A surface that mixes exposed hydrophobic side chains, free backbone groups and scattered charges poses a problem for a binder, which must cover the nonpolar parts without leaving polar groups buried and unpaired. The site on this DUF4232 domain-containing protein from Streptomyces, built mostly of strands and loops, is such a surface.

Target sequence: MQITAERQDGPPYTHLTLSAKNTSGAGCEMKEYPHIHFLDNARGIVPPVAKSKPQAPVILEPGQSAYVAVRMSEGGRKESTETVKEFTVTLKANGGGMAVVKSPAPEGLSVNPQKWATGYWTTELRNGADDF

Starting minibinder, 78 residues: GNYRKEMIKEKDGIKITIVLRYDADKDEIVAIGTDENGKEYESIQPVYEERDEDIYELFETVAEHAFEYFRHKIKKNQ

Here is the predicted structure of the unmutated complex.
Amino acid sequence: MQITAERQDGPPYTHLTLSAKNTSGAGCEMKEYPHIHFLDNARGIVPPVAKSKPQAPVILEPGQSAYVAVRMSEGGRKESTETVKEFTVTLKANGGGMAVVKSPAPEGLSVNPQKWATGYWTTELRNGADDF
Amino acid sequence: GNYRKEMIKEKDGIKITIVLRYDADKDEIVAIGTDENGKEYESIQPVYEERDEDIYELFETVAEHAFEYFRHKIKKNQ
Repeated sequence: MQITAERQDGPPYTHLTLSAKNTSGAGCEMKEYPHIHFLDNARGIVPPVAKSKPQAPVILEPGQSAYVAVRMSEGGRKESTETVKEFTVTLKANGGGMAVVKSPAPEGLSVNPQKWATGYWTTELRNGADDF
Repeated sequence: GNYRKEMIKEKDGIKITIVLRYDADKDEIVAIGTDENGKEYESIQPVYEERDEDIYELFETVAEHAFEYFRHKIKKNQ
């Protein structure tokens, strides 16, 4: 599995899109949501948004990708955030493991542990799958 | 029953003793890491209602993430 991260439209940059590509030769079940830990923060794994849960497990054939939106903060001018430059992602699927992902931005990512959340893995981010 | 787990993890020359315990009052998993100099680090994982794993499987995931977080903290202090 190959994990990449991109910031969604901004400023303010409040959301990431994570992409997971199945680089193996076999089908891979993507269960539930990614376990994400922003490495400059002690609050552990980012919580999921229940309404984004898919009706069925996401299964990736070789070369296919899954996506998830991650809210880092709400973008308020007085919002208290912390700067992080790396995070870990654990997949809850066959052949899961941990990836360390560097910030796509050289200045780092601004995160708010009181507001952060992750969606569930999906094959397409559309029709409000990234609206939280 | 308080579930508790202890382990030693080592990667890239950094060795950390990790103790995980469940705090029933706060519904949290507390991870305490101790480096070779005796310095302690803490990571706190709230237990979310929407999880798909039982608490024991969650301990395994928390340990993996906590270890990398503690290594990160140690590297930044050097």

All structures and outcomes here are computed rather than measured, with binding judged by how a structure prediction model scores each interface.

Initially, the binder's fourth strand hydrogen-bonds to the backbone of target Ala42, Gly44 and Ile45, and the following loop passes over target Pro47 and Pro48. The binder's helix sets His65 against the target's strands, and Tyr69, His72 and Lys76 along the loop around target Asp40. Each variant is made from, and compared with, the best design so far.

## Variant 1: E64Y and Y69R

Together, the helix edits E64Y and Y69R are predicted to diminish binding greatly. Binder Glu64 only grazes target Met98, whereas Tyr69 lies against target His37, Leu39, Asn41 and Ala42. Trading that ring for a flexible, charged chain may be the costlier edit, but the variant cannot be placed reliably, so its contacts are unknown.

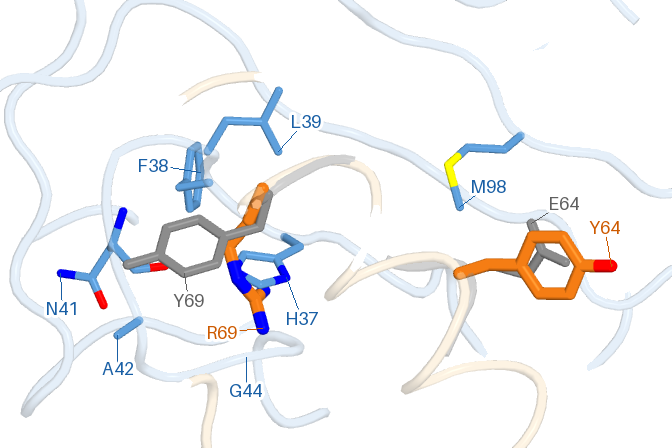
Y69R and E64Y laid onto the earlier design's pose, with old side chains gray, new ones orange and target residues, including His37, Leu39 and Met98, blue. Throughout, dashed lines are the polar contacts of just the one model drawn; only those that persist from model to model count as bonds in the text.

## Variant 2: S43L, E64L and Y69F

With S43L, E64L and Y69F, the design is a far better predicted binder. On the binder's strand, Leu43 packs against target His37, Ala42 and Gly44, which serine scarcely reaches. Phe69 keeps the tyrosine's partners and adds target Asp40, while Leu64 stays peripheral. Binder Glu57 also gains a salt bridge to target Lys92. Burial of Leu43 is a plausible cause, though no edit is isolated. All three are carried forward.

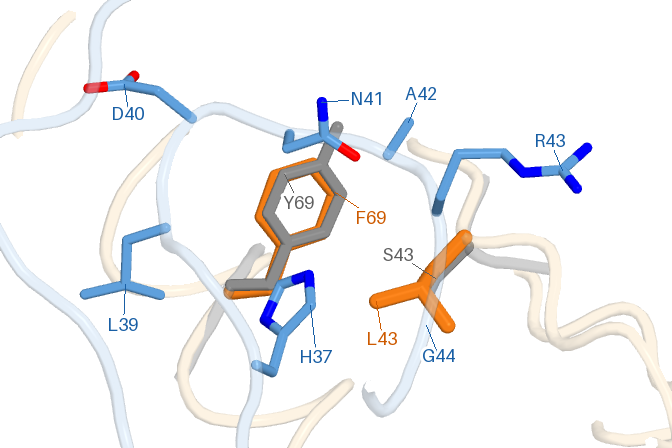
Y69F and S43L beside target His37, Leu39, Ala42 and Gly44.

## Variant 3: E28F and I44V

The strand edits E28F and I44V give a variant far inferior by the score. Neither residue at binder position 28 holds a target contact. Val44 keeps the backbone hydrogen bond to target Ala42 but lacks the one to Gly44, a small difference that does not clearly explain so large a drop.

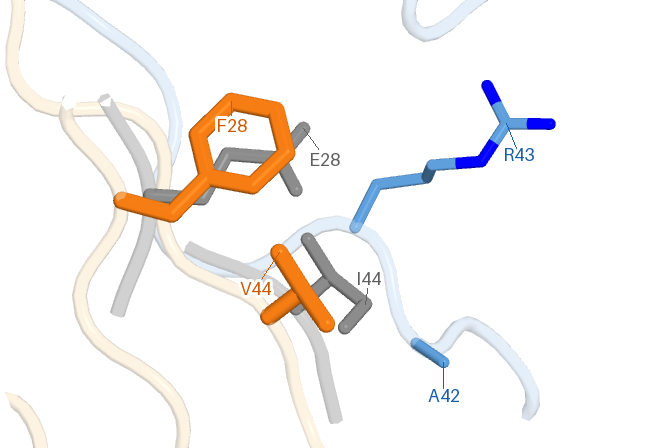
I44V and E28F, shown with target Ala42 and Arg43.

## Variant 4: R51M and H72R

The predicted effect of R51M with H72R is positive. In the binder's loop, a marginal arginine gives way to a methionine resting on target Ile45. On the helix, Arg72 stays against target Leu39 and exchanges the histidine's hydrogen bond to target Asp40 for a salt bridge to Glu86. These gains seem to outweigh the lost links from binder Asp52 and Glu57 to target Tyr120 and Lys92. Both edits are kept.

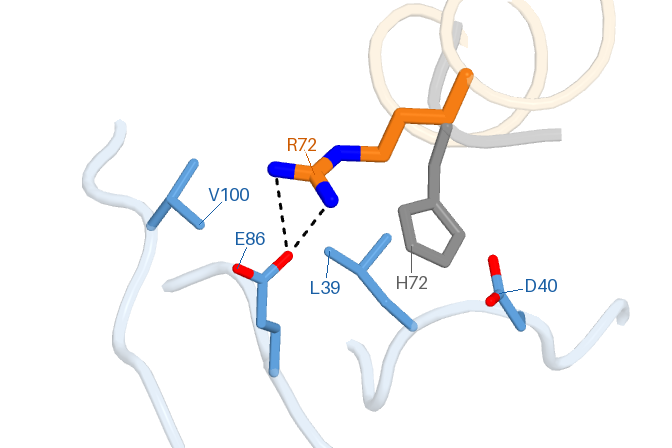
H72R among target Leu39, Asp40, Glu86 and Val100.

## Variant 5: L43I and L64R

Combining L43I and L64R makes a much poorer predicted binder. Binder Ile43 only brushes the surface around target His37 that leucine covers, perhaps because it branches closer to the backbone. Arg64 gains a hydrogen bond to the backbone of target Gly95, but binder His65, Phe69 and Lys76 each lose a contact, so either edit could be responsible.

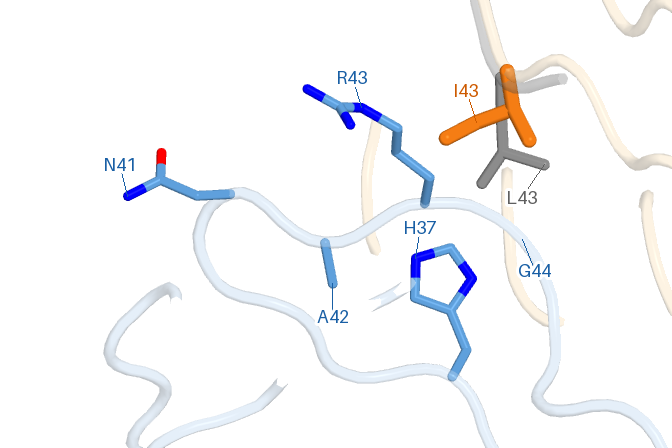
L43I next to target His37, Ala42, Arg43 and Gly44.

## Variant 6: E50A, M51S and R72L

E50A, M51S and R72L are predicted to diminish binding sharply. The shortened loop residues let go of target Pro48, Ala50 and Ile45. Binder Leu72 still meets target Leu39 but has no charge to pair with Glu86. Lost packing and the lost salt bridge may both contribute.

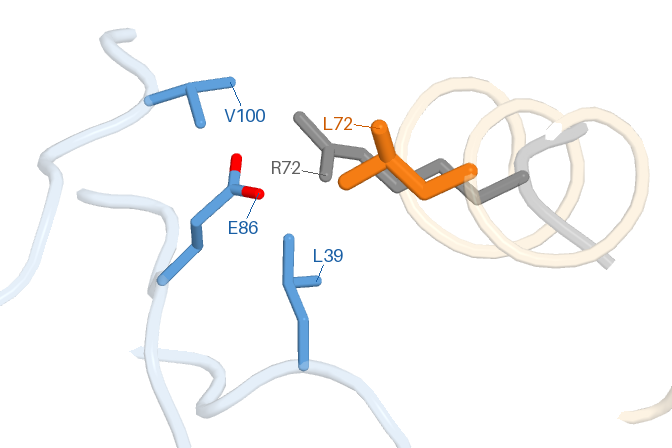
R72L with target Leu39, Glu86 and Val100.

## Variant 7: E50L and F69K

For E50L with F69K, the predicted effect is strongly negative. Beforehand, binder Glu50 lies on target Pro48 and Ala50, and Phe69 on target His37 and the adjoining loop. Afterward, the model finds no trustworthy arrangement. The echo of variant 1 suggests that a positive chain cannot replace the ring at position 69.

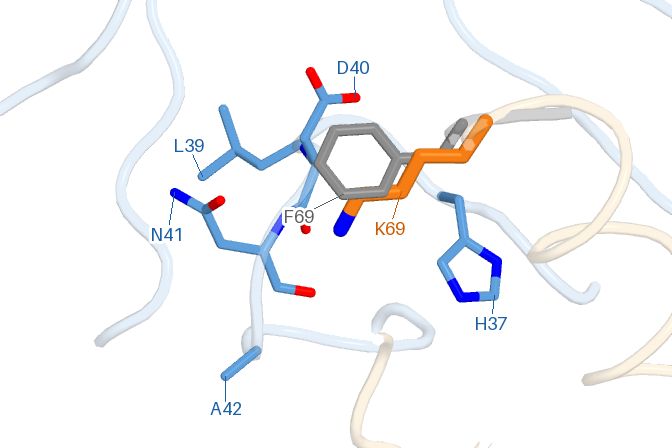
F69K near target His37, Asp40, Asn41 and Ala42.

## Variant 8: D52E and K76H

D52E and K76H leave predicted binding essentially unchanged. Binder Glu52, like aspartate, pairs with target Lys53 while sitting near the like charge of target Glu32. His76 gives up the salt bridge to target Asp40, which therefore appears dispensable. Neither edit is kept.

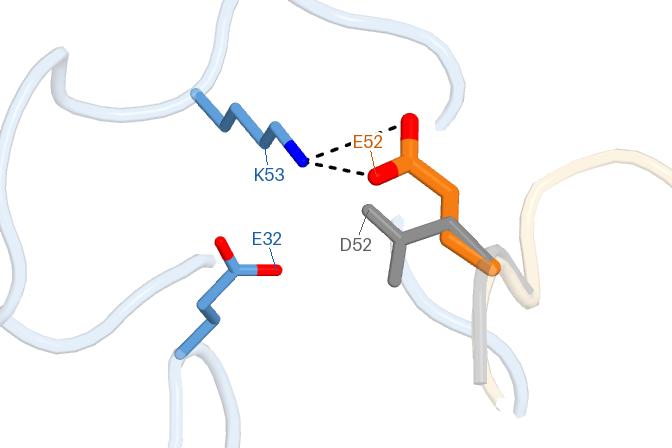
D52E with target Glu32 and Lys53.

## Variant 9: I44L

I44L alone is about equal by the score and is not adopted. Binder Leu44 retains the backbone hydrogen bond to target Ala42 and loses the one to Gly44. That bond thus seems to matter little, and its loss is unlikely to account for variant 3.

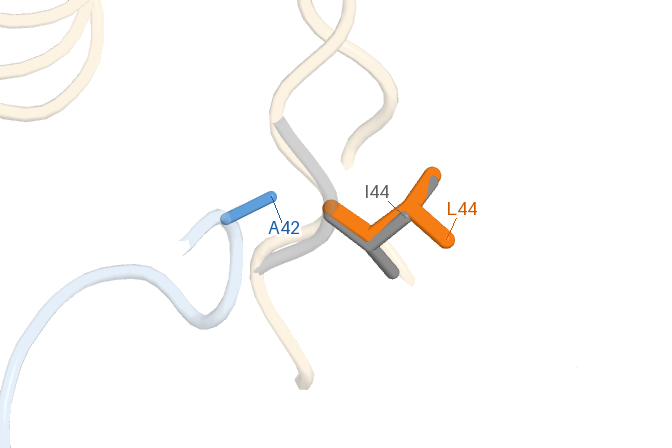
I44L beside target Ala42.

## Variant 10: T61I

The single helix edit T61I is predicted to boost binding. Threonine hydrogen-bonds to target His35, whereas isoleucine simply packs there and also reaches target Ile45. The extra nonpolar contact probably repays the lost bond. Binder Glu50 leaves target Ala50, and binder Asp52 is no longer close to target Glu32, which may ease repulsion. The edit joins the best design so far.

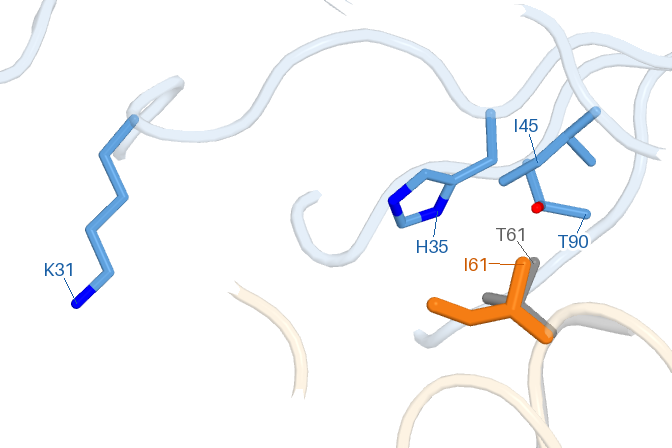
T61I among target Lys31, His35, Ile45 and Thr90.

## Variant 11: D52W

D52W yields a far poorer predicted binder. The aspartate's salt bridge to target Lys53 disappears, and tryptophan finds no lasting partner. Binder Glu53 also loses its hold on target Tyr33, suggesting that the acid at position 52 helps seat the surrounding loop.

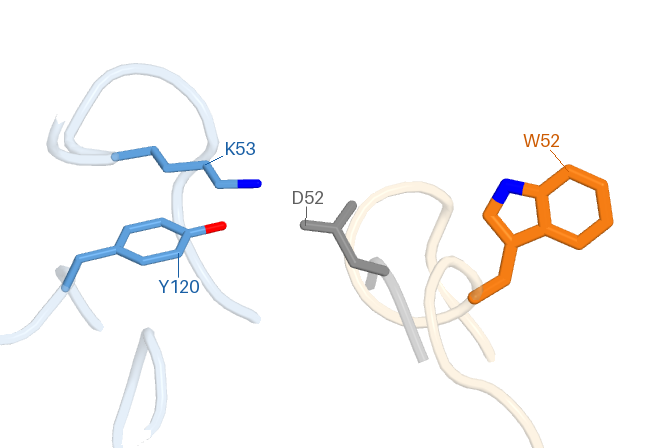
D52W with target Lys53 and Tyr120.

## Variant 12: Y48V and E50I

The variant carrying Y48V and E50I is inferior by the score. In the binder's loop, Val48 hardly reaches target Pro47, on which the tyrosine rests, while Ile50 keeps target Pro48 and adds Ala50. Aromatic rings pack well against proline, so losing this one may outweigh the new contacts, including a salt bridge from binder Glu57 to target Lys31.

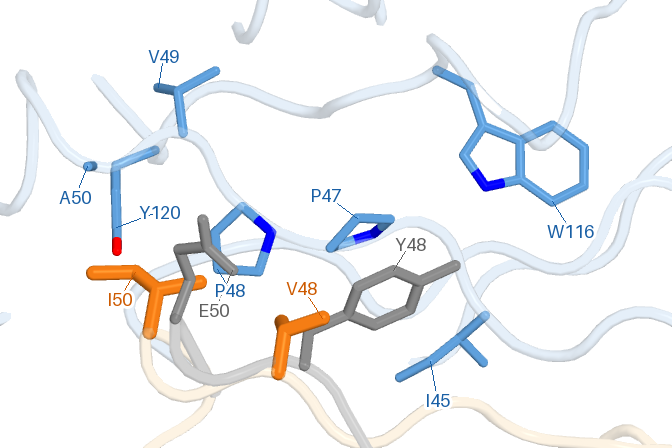
E50I and Y48V along target Pro47, Pro48 and Ala50.

## Variant 13: E50V, M51R and F69M

E50V, M51R and F69M have a large negative predicted effect. They replace the binder side chains that cover target Pro48, Ile45 and the His37 patch, respectively. The resulting complex is too uncertain for its contacts to show which replacement matters.

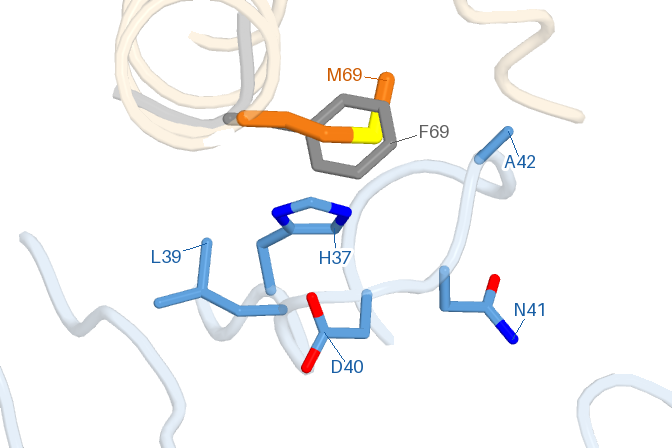
F69M laid onto the earlier design's pose, with target His37, Leu39 and Ala42.

## Variant 14: Y48R, D52N and F69L

Y48R, D52N and F69L are together predicted to diminish binding. Binder Arg48 still lies on target Pro47, but neutral Asn52 cannot form the salt bridge to target Lys53. Leu69 keeps target His37 and Leu39 while losing Asp40, Asn41 and Ala42. Both the missing charge and the reduced coverage are plausible causes.

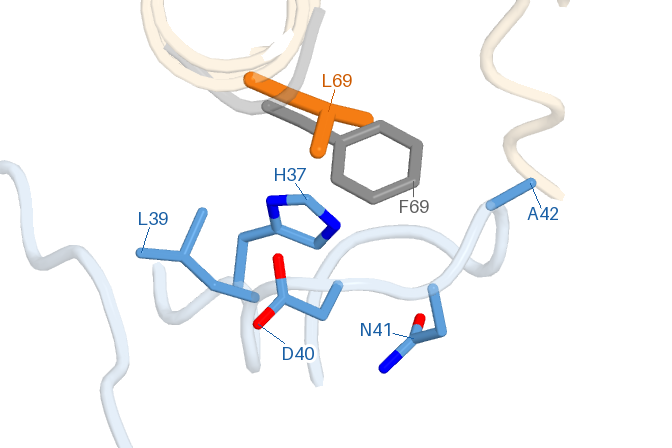
F69L beside target His37, Leu39, Asp40, Asn41 and Ala42.

## Variant 15: E42T, I44M and F69Y

The predicted effect of E42T, I44M and F69Y is roughly neutral, and none is retained. Binder position 42 stays marginal, and Met44 preserves the backbone bond to target Ala42. Tyr69 covers the phenylalanine's patch except for target Leu39. Either ring seems acceptable, which points toward the other edits as the source of the gain in variant 2.

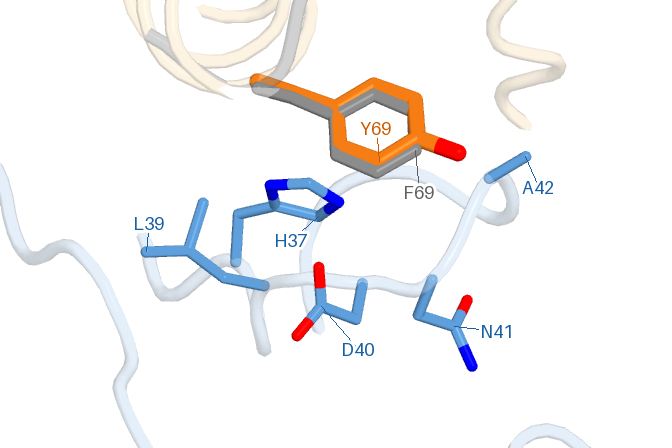
F69Y near target His37, Asp40, Asn41 and Ala42.

## Variant 16: E53D and R72Y

With E53D and R72Y, the design is markedly inferior by the score. Binder Glu53 hydrogen-bonds to target Tyr33 and His35, whereas the shorter aspartate pairs with target Lys92. Tyr72 keeps target Leu39 but bonds to Asp40 instead of Glu86, much as the original histidine does. The new polar links apparently fail to make up for the old.

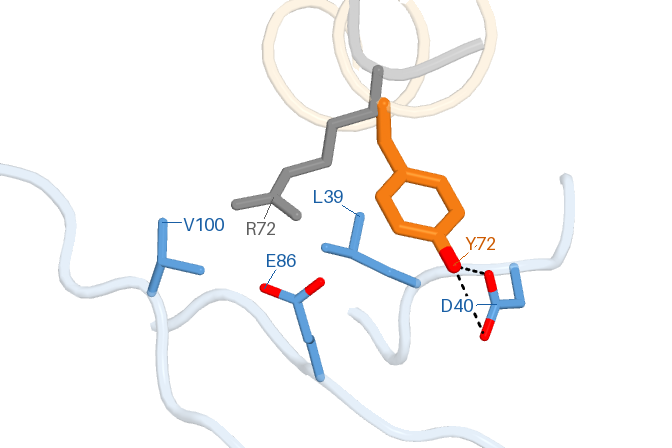
R72Y among target Leu39, Asp40, Glu86 and Val100.

## Variant 17: Q45L and I61V

Q45L with I61V is predicted to diminish binding substantially. Binder Leu45 preserves the glutamine's packing but not its hydrogen bond to the backbone of target Ile45, and the strand also loses its bond to target Ala42. The smaller Val61 touches target His35 but no longer Ile45. Either edit may loosen the grip on this target loop.

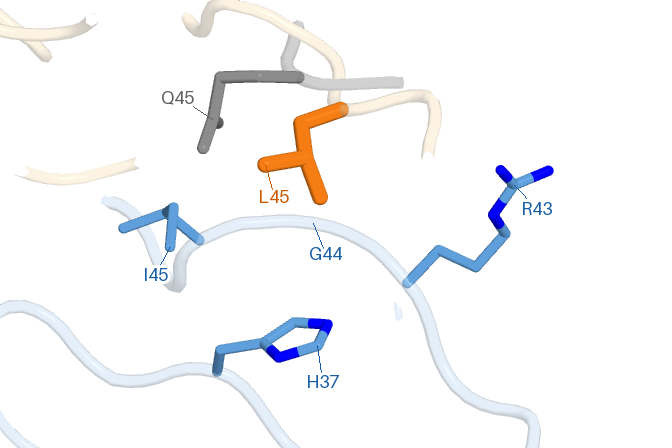
Q45L with target His37, Arg43, Gly44 and Ile45.

## What the target wants

The best design overall is variant 10, a far better predicted binder than the start, with a confidently modelled interface. It carries S43L, R51M, T61I, E64L, Y69F and H72R.

Final sequence: GNYRKEMIKEKDGIKITIVLRYDADKDEIVAIGTDENGKEYELIQPVYEEMDEDIYELFEIVALHAFEFFRRKIKKNQ

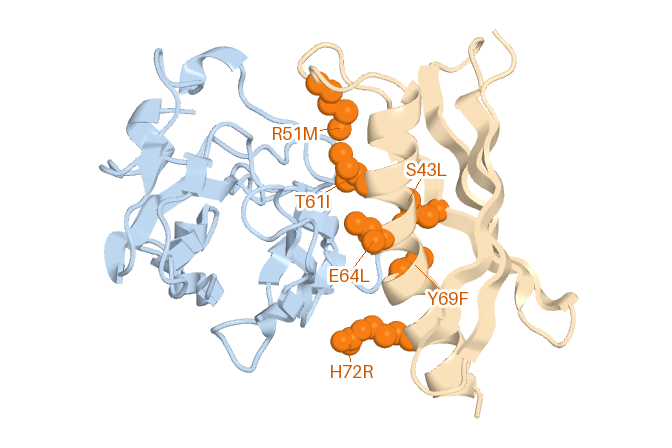
The final complex, with the target pale blue, the binder pale orange and side chains that differ from the start as orange spheres.

The predictions favor nonpolar cover for two patches. Around target His37 and Ala42, this means leucine at binder position 43 and an aromatic ring at 69. Around target Ile45, it means isoleucine at binder position 61 and probably methionine at 51. Binder His65 lies between the patches, hydrogen-bonded to target Thr88 and Thr90, though no edit tests it.

Beside this core, the favored designs pair an acid at binder position 52 with target Lys53, and binder Arg72 with target Glu86. They also keep the hydrogen bonds of binder Gln45 and Glu53, and the ring of binder Tyr48 on target Pro47. The evidence is cleanest for positions 52 and 61, where single edits change the outcome, while the other preferences are inferred from combinations.

Binder position 44 tolerates leucine or methionine, and the salt bridge from position 76 appears optional. The predictions disfavor variants that put a charged or aliphatic chain at 69, remove the charge at 52 or 72, or shorten the side chains that reach target Ile45 and the nearby prolines.